# Shaping a minibinder against YlbF

The target was the regulatory protein YlbF from Vagococcus.

Target sequence: MIYTDELLAIEDTIDLLCHNIIESDVVKNYVVTKVALLKNAETQQKVTAFEQAKRSFERVEPYGNHAPDYTEKRRALRKQKRLLDTDERIMRFRVAERELQEVLDYISYDIAQSISPDIKVDAGNPFFEFATRGCGGSCHIG

Starting binder sequence: QETLFRRLFKNEEERRRFEEALEAMLEAFRRAIREGASPEELRRMLKSGFRSAILYASEDSDDPEDFIAFFIRFLAQ

The predicted pose of the binder on its target:
């Protein structure tokens, strides 16, 4: 629906904000670190090994100790997670991702307050819990 | 809020530009709400604008598609 001058002005402010976010050092660092981890063969081998260990454990997890290889698969998953978590490119990417996430969390909070001005600001930081659950630490790596 | 953005933006001029753009958008949203615009329509405009800008900016880059999806998902909530 084509709207009034006010709605066109809103579209312009959205475009301006998007431009400043996309051209920011935070987003540039996110892209650079993501590309670096995707292009590194050793890092990608660790990603693949972790995903295989995760799938193997998930097949036995519902059965718990009743599965004969439950403990072995749990240990294998923990080992592969440790190897992946200590990868230099993964660590750099996770720092960059967290910084971008923090910016987006504040933007989302400010937008929510502007759209619904009657909502009181929660001192408990509900966006932190939401962002943690929404990103879960297991967001797709590649 | 101000302390966070100081940590995330190395260049003070870049931080200021970002903060001014955000404030201008939020003021425009508040005006539109006072004039009867629905919150749902404003959220749709925001989601559409960010999606279009990201797609345009990534036209010839190796930008990961999950970055775009991650970004839009955060702003759509």
């Amino acid at each position: 629906m084509i709207y009034t001058d006010e709605l066109l002005a809103i579209e312009d402010t959205i475009d301006l904000l998007c431009h400043n976010i996309i051209e920011s050092d935070v987003v540039k660092n996110y892209v650079v670190t993501k590309v670096a981890l995707l292009k590194n063969a050793e890092t990608q081998q660790k990603v693949t090994a972790f995903e295989q260990a995760k799938r193997s454990f998930e097949r036995v997890e519902p059965y718990g100790n009743h599965a004969p290889d439950y403990t072995e698969k749990r240990r294998a998953l923990r080992k592969q997670k440790r190897l992946l978590d200590t990868d230099e490119r993964i660590m750099r990417f996770r720092v960059a991702e967290r910084e971008l996430q923090e910016v987006l969390d504040y933007i989302s909070y400010d937008i929510a307050q502007s759209i619904s001005p009657d909502i009181k600001v929660d001192a408990g930081n509900p966006f932190f819990e939401f962002a943690t659950r929404g990103c879960g630490g297991s967001c797709h790596i590649g | 809020q101000e302390t966070l953005f100081r940590r995330l933006f190395k260049n003070e001029e870049e931080r200021r530009r970002f903060e001014e753009a955000l404030e201008a958008m939020l003021e425009a949203f508040r005006r539109a709400i006072r004039e009867g615009a629905s919150p749902e329509e404003l959220r749709r405009m925001l989601k559409s604008g960010f999606r279009s800008a990201i797609l345009y900016a990534s036209e010839d880059s190796d930008d990961p598609e999950d970055f775009i999806a991650f970004f839009i998902r955060f702003l759509a909530q």

No binding measurements enter this account; every structure and outcome was predicted.

## The helices facing target Cys18 and Asn20

The first step was the binder mutation Ala53Gln, which was predicted to bind better than the starting design. Both side chains, on binder helix 3, lay against target Cys18, but the binder's Phe50 now also reached target Ile14. The longer glutamine may have improved the local fit, although it formed no new hydrogen bond. It was kept.

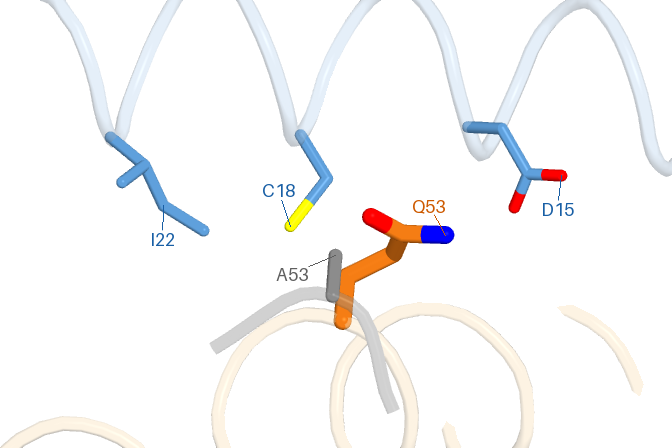
Ala53Gln, with the old side chain in gray, the new one in orange, and target Asp15, Cys18 and Ile22 in blue. These views use one predicted model apiece and draw its polar contacts as dashes; the text goes by what most predictions agree on, which may be fewer bonds.

The Arg7Lys + Leu22Phe + Met45Glu variant's computed affinity decreased sharply, and it was dropped. Arg7 had formed a salt bridge with target Glu102, Leu22 had rested on target Leu17, and Met45 had covered target Leu7, Ile10 and Glu11. The variant could not be placed reliably, so its contacts were unknown. A carboxylate in that greasy, partly acidic patch was one plausible culprit, and crowding by the phenyl ring another.

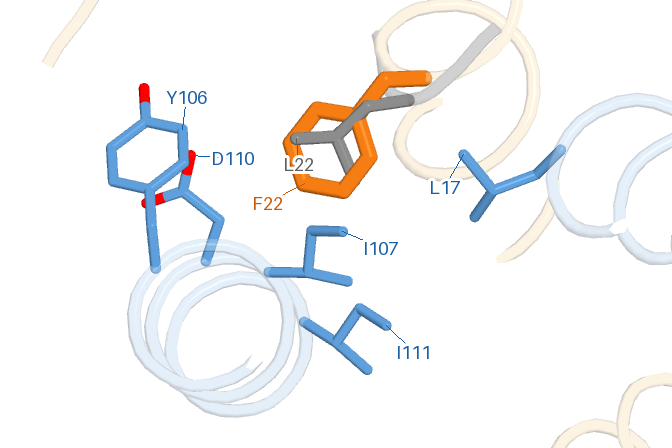
Leu22Phe among target Leu17, Tyr106, Ile107, Asp110 and Ile111.

Predicted affinity for Gln53Met + Phe74Asn went down steeply, again without a trustworthy bound structure, and the pair was discarded. Gln53 had met target Cys18, while Phe74, on binder helix 4, had leaned on target Leu104. A small polar asparagine would cover a leucine poorly, but either mutation could have been responsible.

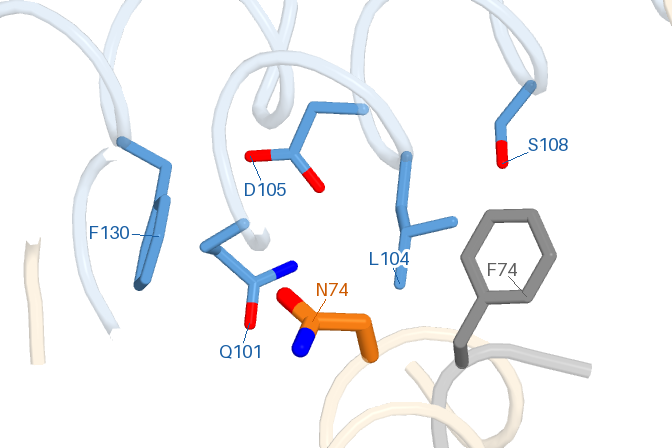
Phe74Asn, laid onto the earlier design's pose, near target Gln101, Leu104, Asp105 and Ser108.

With Ala21Ser + Gln77Asn, affinity was expected to rise above that of the best design so far, and both mutations were carried forward. Ser21, on binder helix 2, kept alanine's contacts with target Leu16 and Leu17 and added a hydrogen bond to target Asn20. Serine supplies a hydroxyl with little extra bulk, which suits a spot where leucines border an amide. Neither residue at binder position 77 engaged the target steadily, making Ser21 the likelier contributor, though it was never tested alone.

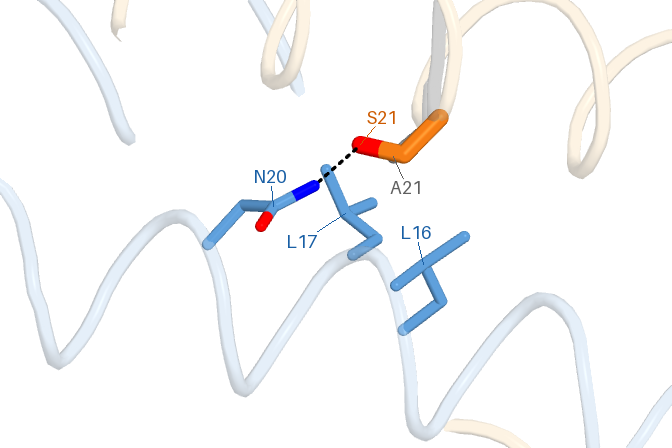
Ala21Ser beside target Leu16, Leu17 and Asn20.

## The polar stretch from target Asn20 to Asp25

Versus the best design so far, Arg17Tyr + Asp63Leu was predicted to bind about equally well, and it was not adopted. Binder residue 17 hydrogen-bonded to target Asn20 through its backbone, so tyrosine could do the same job as arginine. In a binder loop, residue 63 moved from target Leu38 to Val31 and Pro64 met target Val31 and Lys34, while Asp62 lost its salt bridge to target Lys39. The gains and losses may have cancelled.

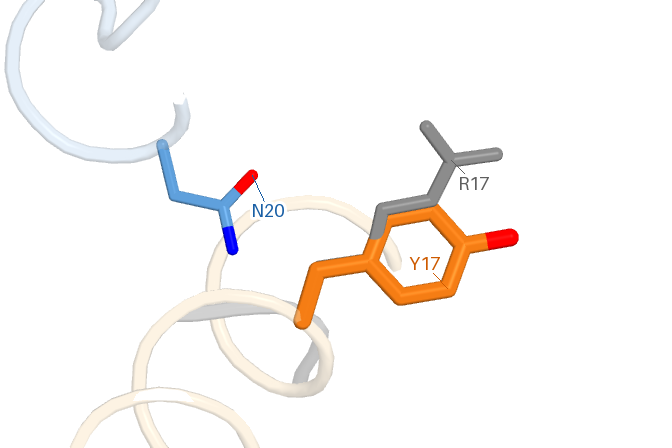
Arg17Tyr next to target Asn20.

The Glu2His + Glu14Gln + Asp63Ile variant's modelled affinity increased, and all three mutations were kept. Glu14 had touched target Ser24 and bonded to the backbone of target Asp25, at the price of bringing like charges together. Neutral Gln14 preserved those contacts and also hydrogen-bonded to the Asp25 side chain. Binder position 2 had no lasting contact before or after, and Ile63 left target Leu38 and only grazed Val31. Relief of repulsion was the natural reading, although the step did not isolate it.

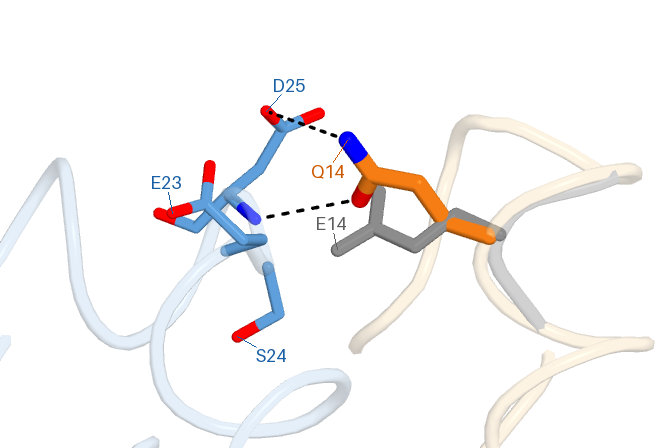
Glu14Gln near target Glu23, Ser24 and Asp25, with the old binder laid onto the new pose.

Predicted affinity for Gln14Leu + Pro39Glu stayed about the same, so the design was left unchanged. Leu14 gave up the bonds to target Asp25 and merely brushed target Glu23, but the backbone of the binder's Asn11 picked up Asp25. Glu39 kept proline's contact with target Ile115 and added a hydrogen bond to target Ser116. Either these bonds compensated, or being uncharged at position 14 mattered more than glutamine's bonding.

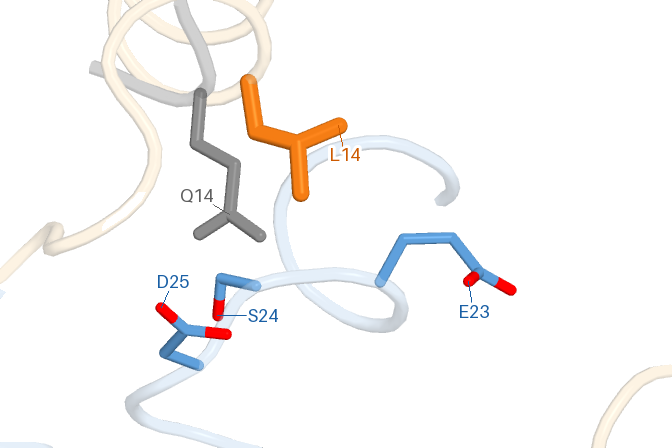
Gln14Leu alongside target Glu23, Ser24 and Asp25.

## The hydrophobic face around target Ile14, Leu104 and Ile111

With Leu26Ile + Gln53Ala, affinity was expected to sink below that of the best design so far, and the pair was rejected. Ile26 still met target Asp110 and Ser114 but lost leucine's reach to Ile111, perhaps because isoleucine branches closer to the backbone. Gln53 by now touched target Asp15 as well as Cys18, whereas alanine reached only Cys18. The result agreed with the first step, though both mutations may have contributed.

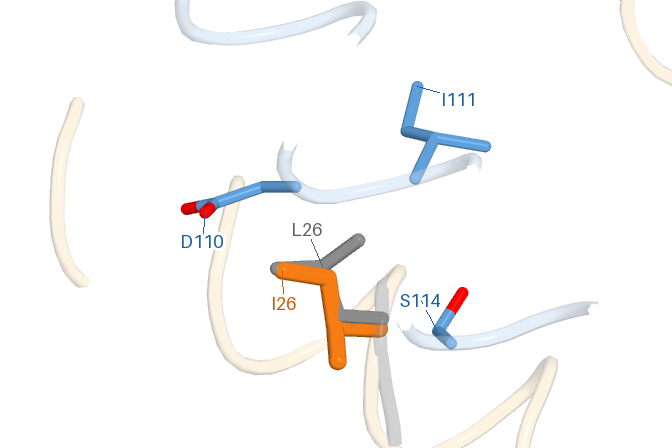
Leu26Ile with target Asp110, Ile111 and Ser114.

Versus the best design so far, Arg30Phe + Ala37Phe + Phe74Leu was predicted to bind worse and was set aside. Binder residue 30 stayed on target Ser114, and residue 37, in a loop, exchanged target Ile2 for Tyr3, Leu7 and Ile10. Leu74 held target Leu104 but lost phenylalanine's contact with Ser108. Shorter reach at 74 might have been the cost, or the new rings might have fitted awkwardly; the contacts did not settle it.

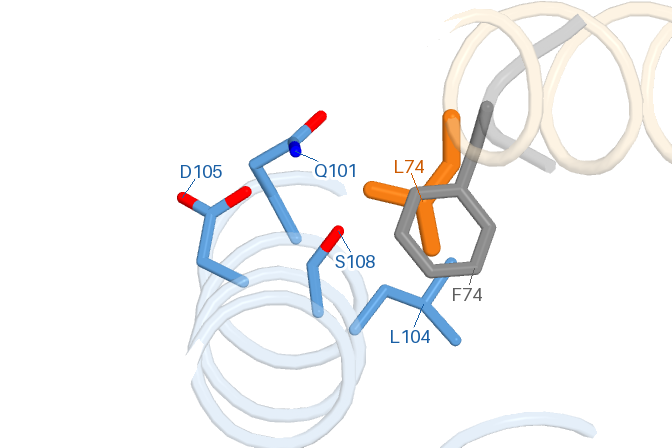
Phe74Leu facing target Gln101, Leu104, Asp105 and Ser108.

The Leu4Thr + Phe29Val + Ile33Val variant's computed affinity was roughly maintained, and it was not taken forward. Thr4 lost leucine's contact with target Glu102 but stayed on Tyr106 and hydrogen-bonded to it. Phe29 had spanned target Ile10, Ile14, Ile111 and Ile115, whereas valine met only Ser114 and Ile115. Binder residue 33 remained on target Ile115. So much lost packing was surprisingly well tolerated, possibly offset by the new bond and by binder Ala28 and Ile54 settling against target Ile10 and Cys18, respectively.

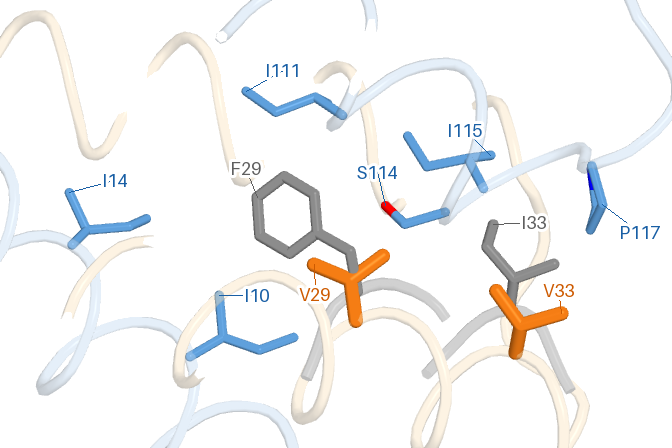
Phe29Val + Ile33Val among target Ile10, Ile14, Ile111, Ser114 and Ile115.

Predicted affinity for Phe50Tyr went down, so phenylalanine stayed. From binder helix 3, Phe50 had nestled among target Ile14, Leu17, Cys18 and Ile21, and tyrosine retained only Cys18. Here the sole chemical difference was a hydroxyl. Burying one costs energy unless it finds a partner, and this nonpolar site presumably offered neither a partner nor the room.

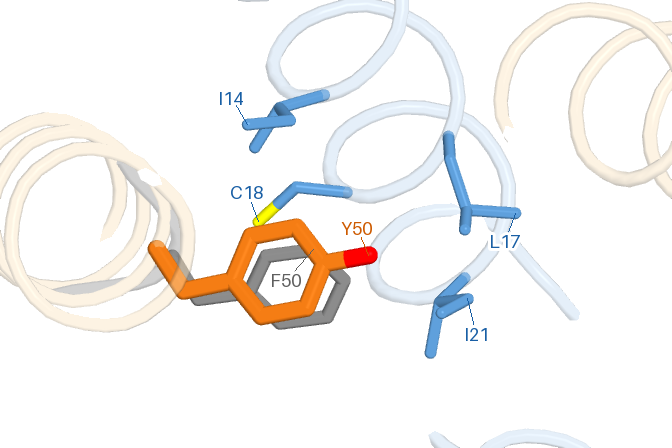
Phe50Tyr with target Ile14, Leu17, Cys18 and Ile21.

## The acidic flank from target Glu99 to Asp105

With Leu8Tyr, affinity was expected to stay about level with the best design so far, and the mutation was not kept. Leu8, on binder helix 1, had touched target Glu99 and Val103. Tyrosine added target Val26 and Glu102, hydrogen-bonding to the latter, while the binder's Phe18 slipped off target Val103. The new bond may have earned little because it replaced bonds to water.

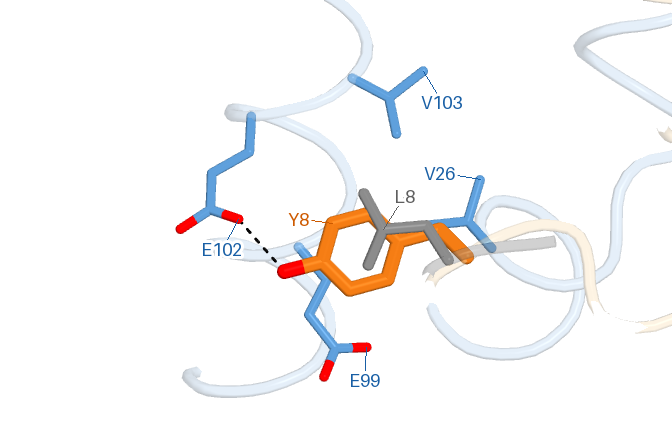
Leu8Tyr near target Val26, Glu99, Glu102 and Val103.

Versus the best design so far, Leu8Ile + Ala37Met + Phe74Arg was predicted to bind better, and all three were carried forward. Ile8 added target Val26 and Glu102 to leucine's contacts, and Met37 traded target Ile2 for the hydrophobic Leu7 and Ile10. Where Phe74 had rested on target Leu104 and Ser108, Arg74 lay along Gln101 and Leu104, formed a salt bridge with Asp105, and bonded to Ser108 through its own backbone. Arginine seemed well matched, with a long aliphatic stem for the leucine and a charged tip for the aspartate, but its share of the gain could not be separated.

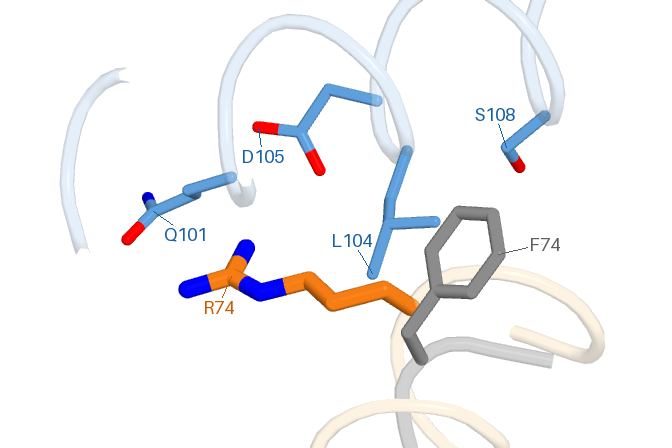
Phe74Arg beside target Gln101, Leu104, Asp105 and Ser108.

## Along binder helix 2

The Phe18Val variant's modelled affinity was essentially maintained, and Phe18 was retained. The ring had bridged target Leu17, Ile21, Val103 and Ile107, while valine reached only Asn20 and Ile21. The binder's Phe5 took up target Val103 and Ile107, which suggested that another aromatic residue could cover the vacated surface.

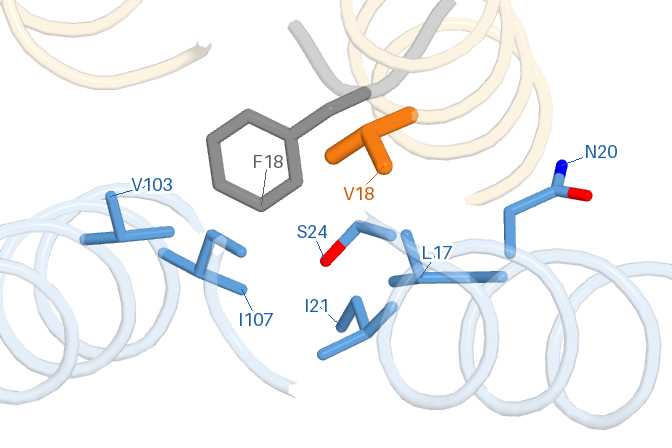
Phe18Val amid target Leu17, Asn20, Ile21, Val103 and Ile107.

Predicted affinity for Arg17Pro + Leu26Lys went down, and neither was kept. Pro17 preserved the backbone bond to target Asn20, but proline can strain a helix, and the nearby binder Gln14 lost its bond to the side chain of target Asp25. Lys26 stayed on target Asp110 and Ser114 and formed a salt bridge with Asp110, yet lost Ile111. The binder's Glu23 also came close to the like-charged Asp110. The salt bridge apparently could not pay for these changes.

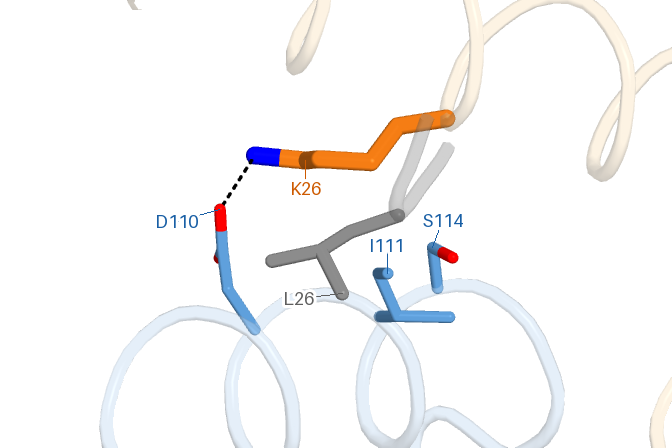
Leu26Lys facing target Asp110, Ile111 and Ser114.

With Met25Leu + Ala28Leu + Met45Leu, affinity was expected to remain about level with the best design so far, which stayed in place. Leu25 kept target Thr13, Ile14 and Ile111 but lost Leu17. Leu28 pressed against target Ala9, Ile10 and Thr13, where alanine had hardly reached, while Leu45 only skimmed the target Leu7, Ile10 and Glu11 patch that methionine had covered. Packing seemed simply to have been redistributed.

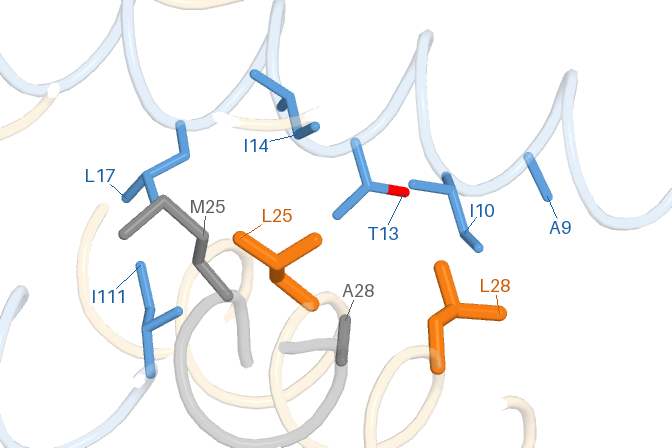
Met25Leu + Ala28Leu with target Ala9, Ile10, Thr13, Ile14, Leu17 and Ile111.

## The whole interface

The best design overall carried Glu2His + Leu8Ile + Glu14Gln + Ala21Ser + Ala37Met + Ala53Gln + Asp63Ile + Phe74Arg + Gln77Asn. It was predicted to bind far better than the starting design, with a confidently modelled interface.

Final binder sequence: QHTLFRRIFKNEEQRRRFEESLEAMLEAFRRAIREGMSPEELRRMLKSGFRSQILYASEDSDIPEDFIAFFIRRLAN

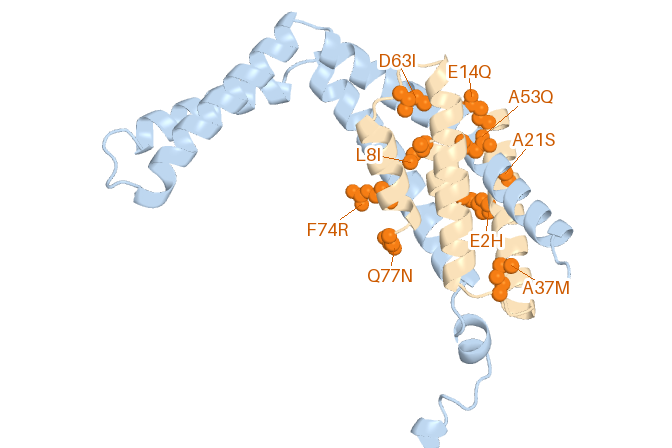
The final complex, with the target in pale blue, the binder in pale orange, and side chains that differ from the start as orange spheres.

The predictions favored a hydrophobic centre, with binder Phe18, Leu22, Met25, Leu26, Phe29, Leu46 and Phe50 covering the target surface around Ile14, Leu17, Ile21, Ile107 and Ile111. The clearest preference there was phenylalanine over tyrosine at 50. Leucine also looked best at 26, where both replacements lost target Ile111, whereas positions 18 and 29 tolerated valine as other residues gained contacts.

Around that centre, they favored glutamine at binder position 53 and, on evidence from combined mutations, an uncharged residue at 14 beside target Asp25, a small hydrogen-bonding residue at 21 for target Asn20, and arginine at 74 across target Leu104 and Asp105, along with isoleucine at 8 and methionine at 37. They argued against a hydroxyl on the ring at binder position 50 and, less certainly, against shorter side chains at 74, proline at 17, and the combination of lysine at 7, a ring at 22 and an acid at 45.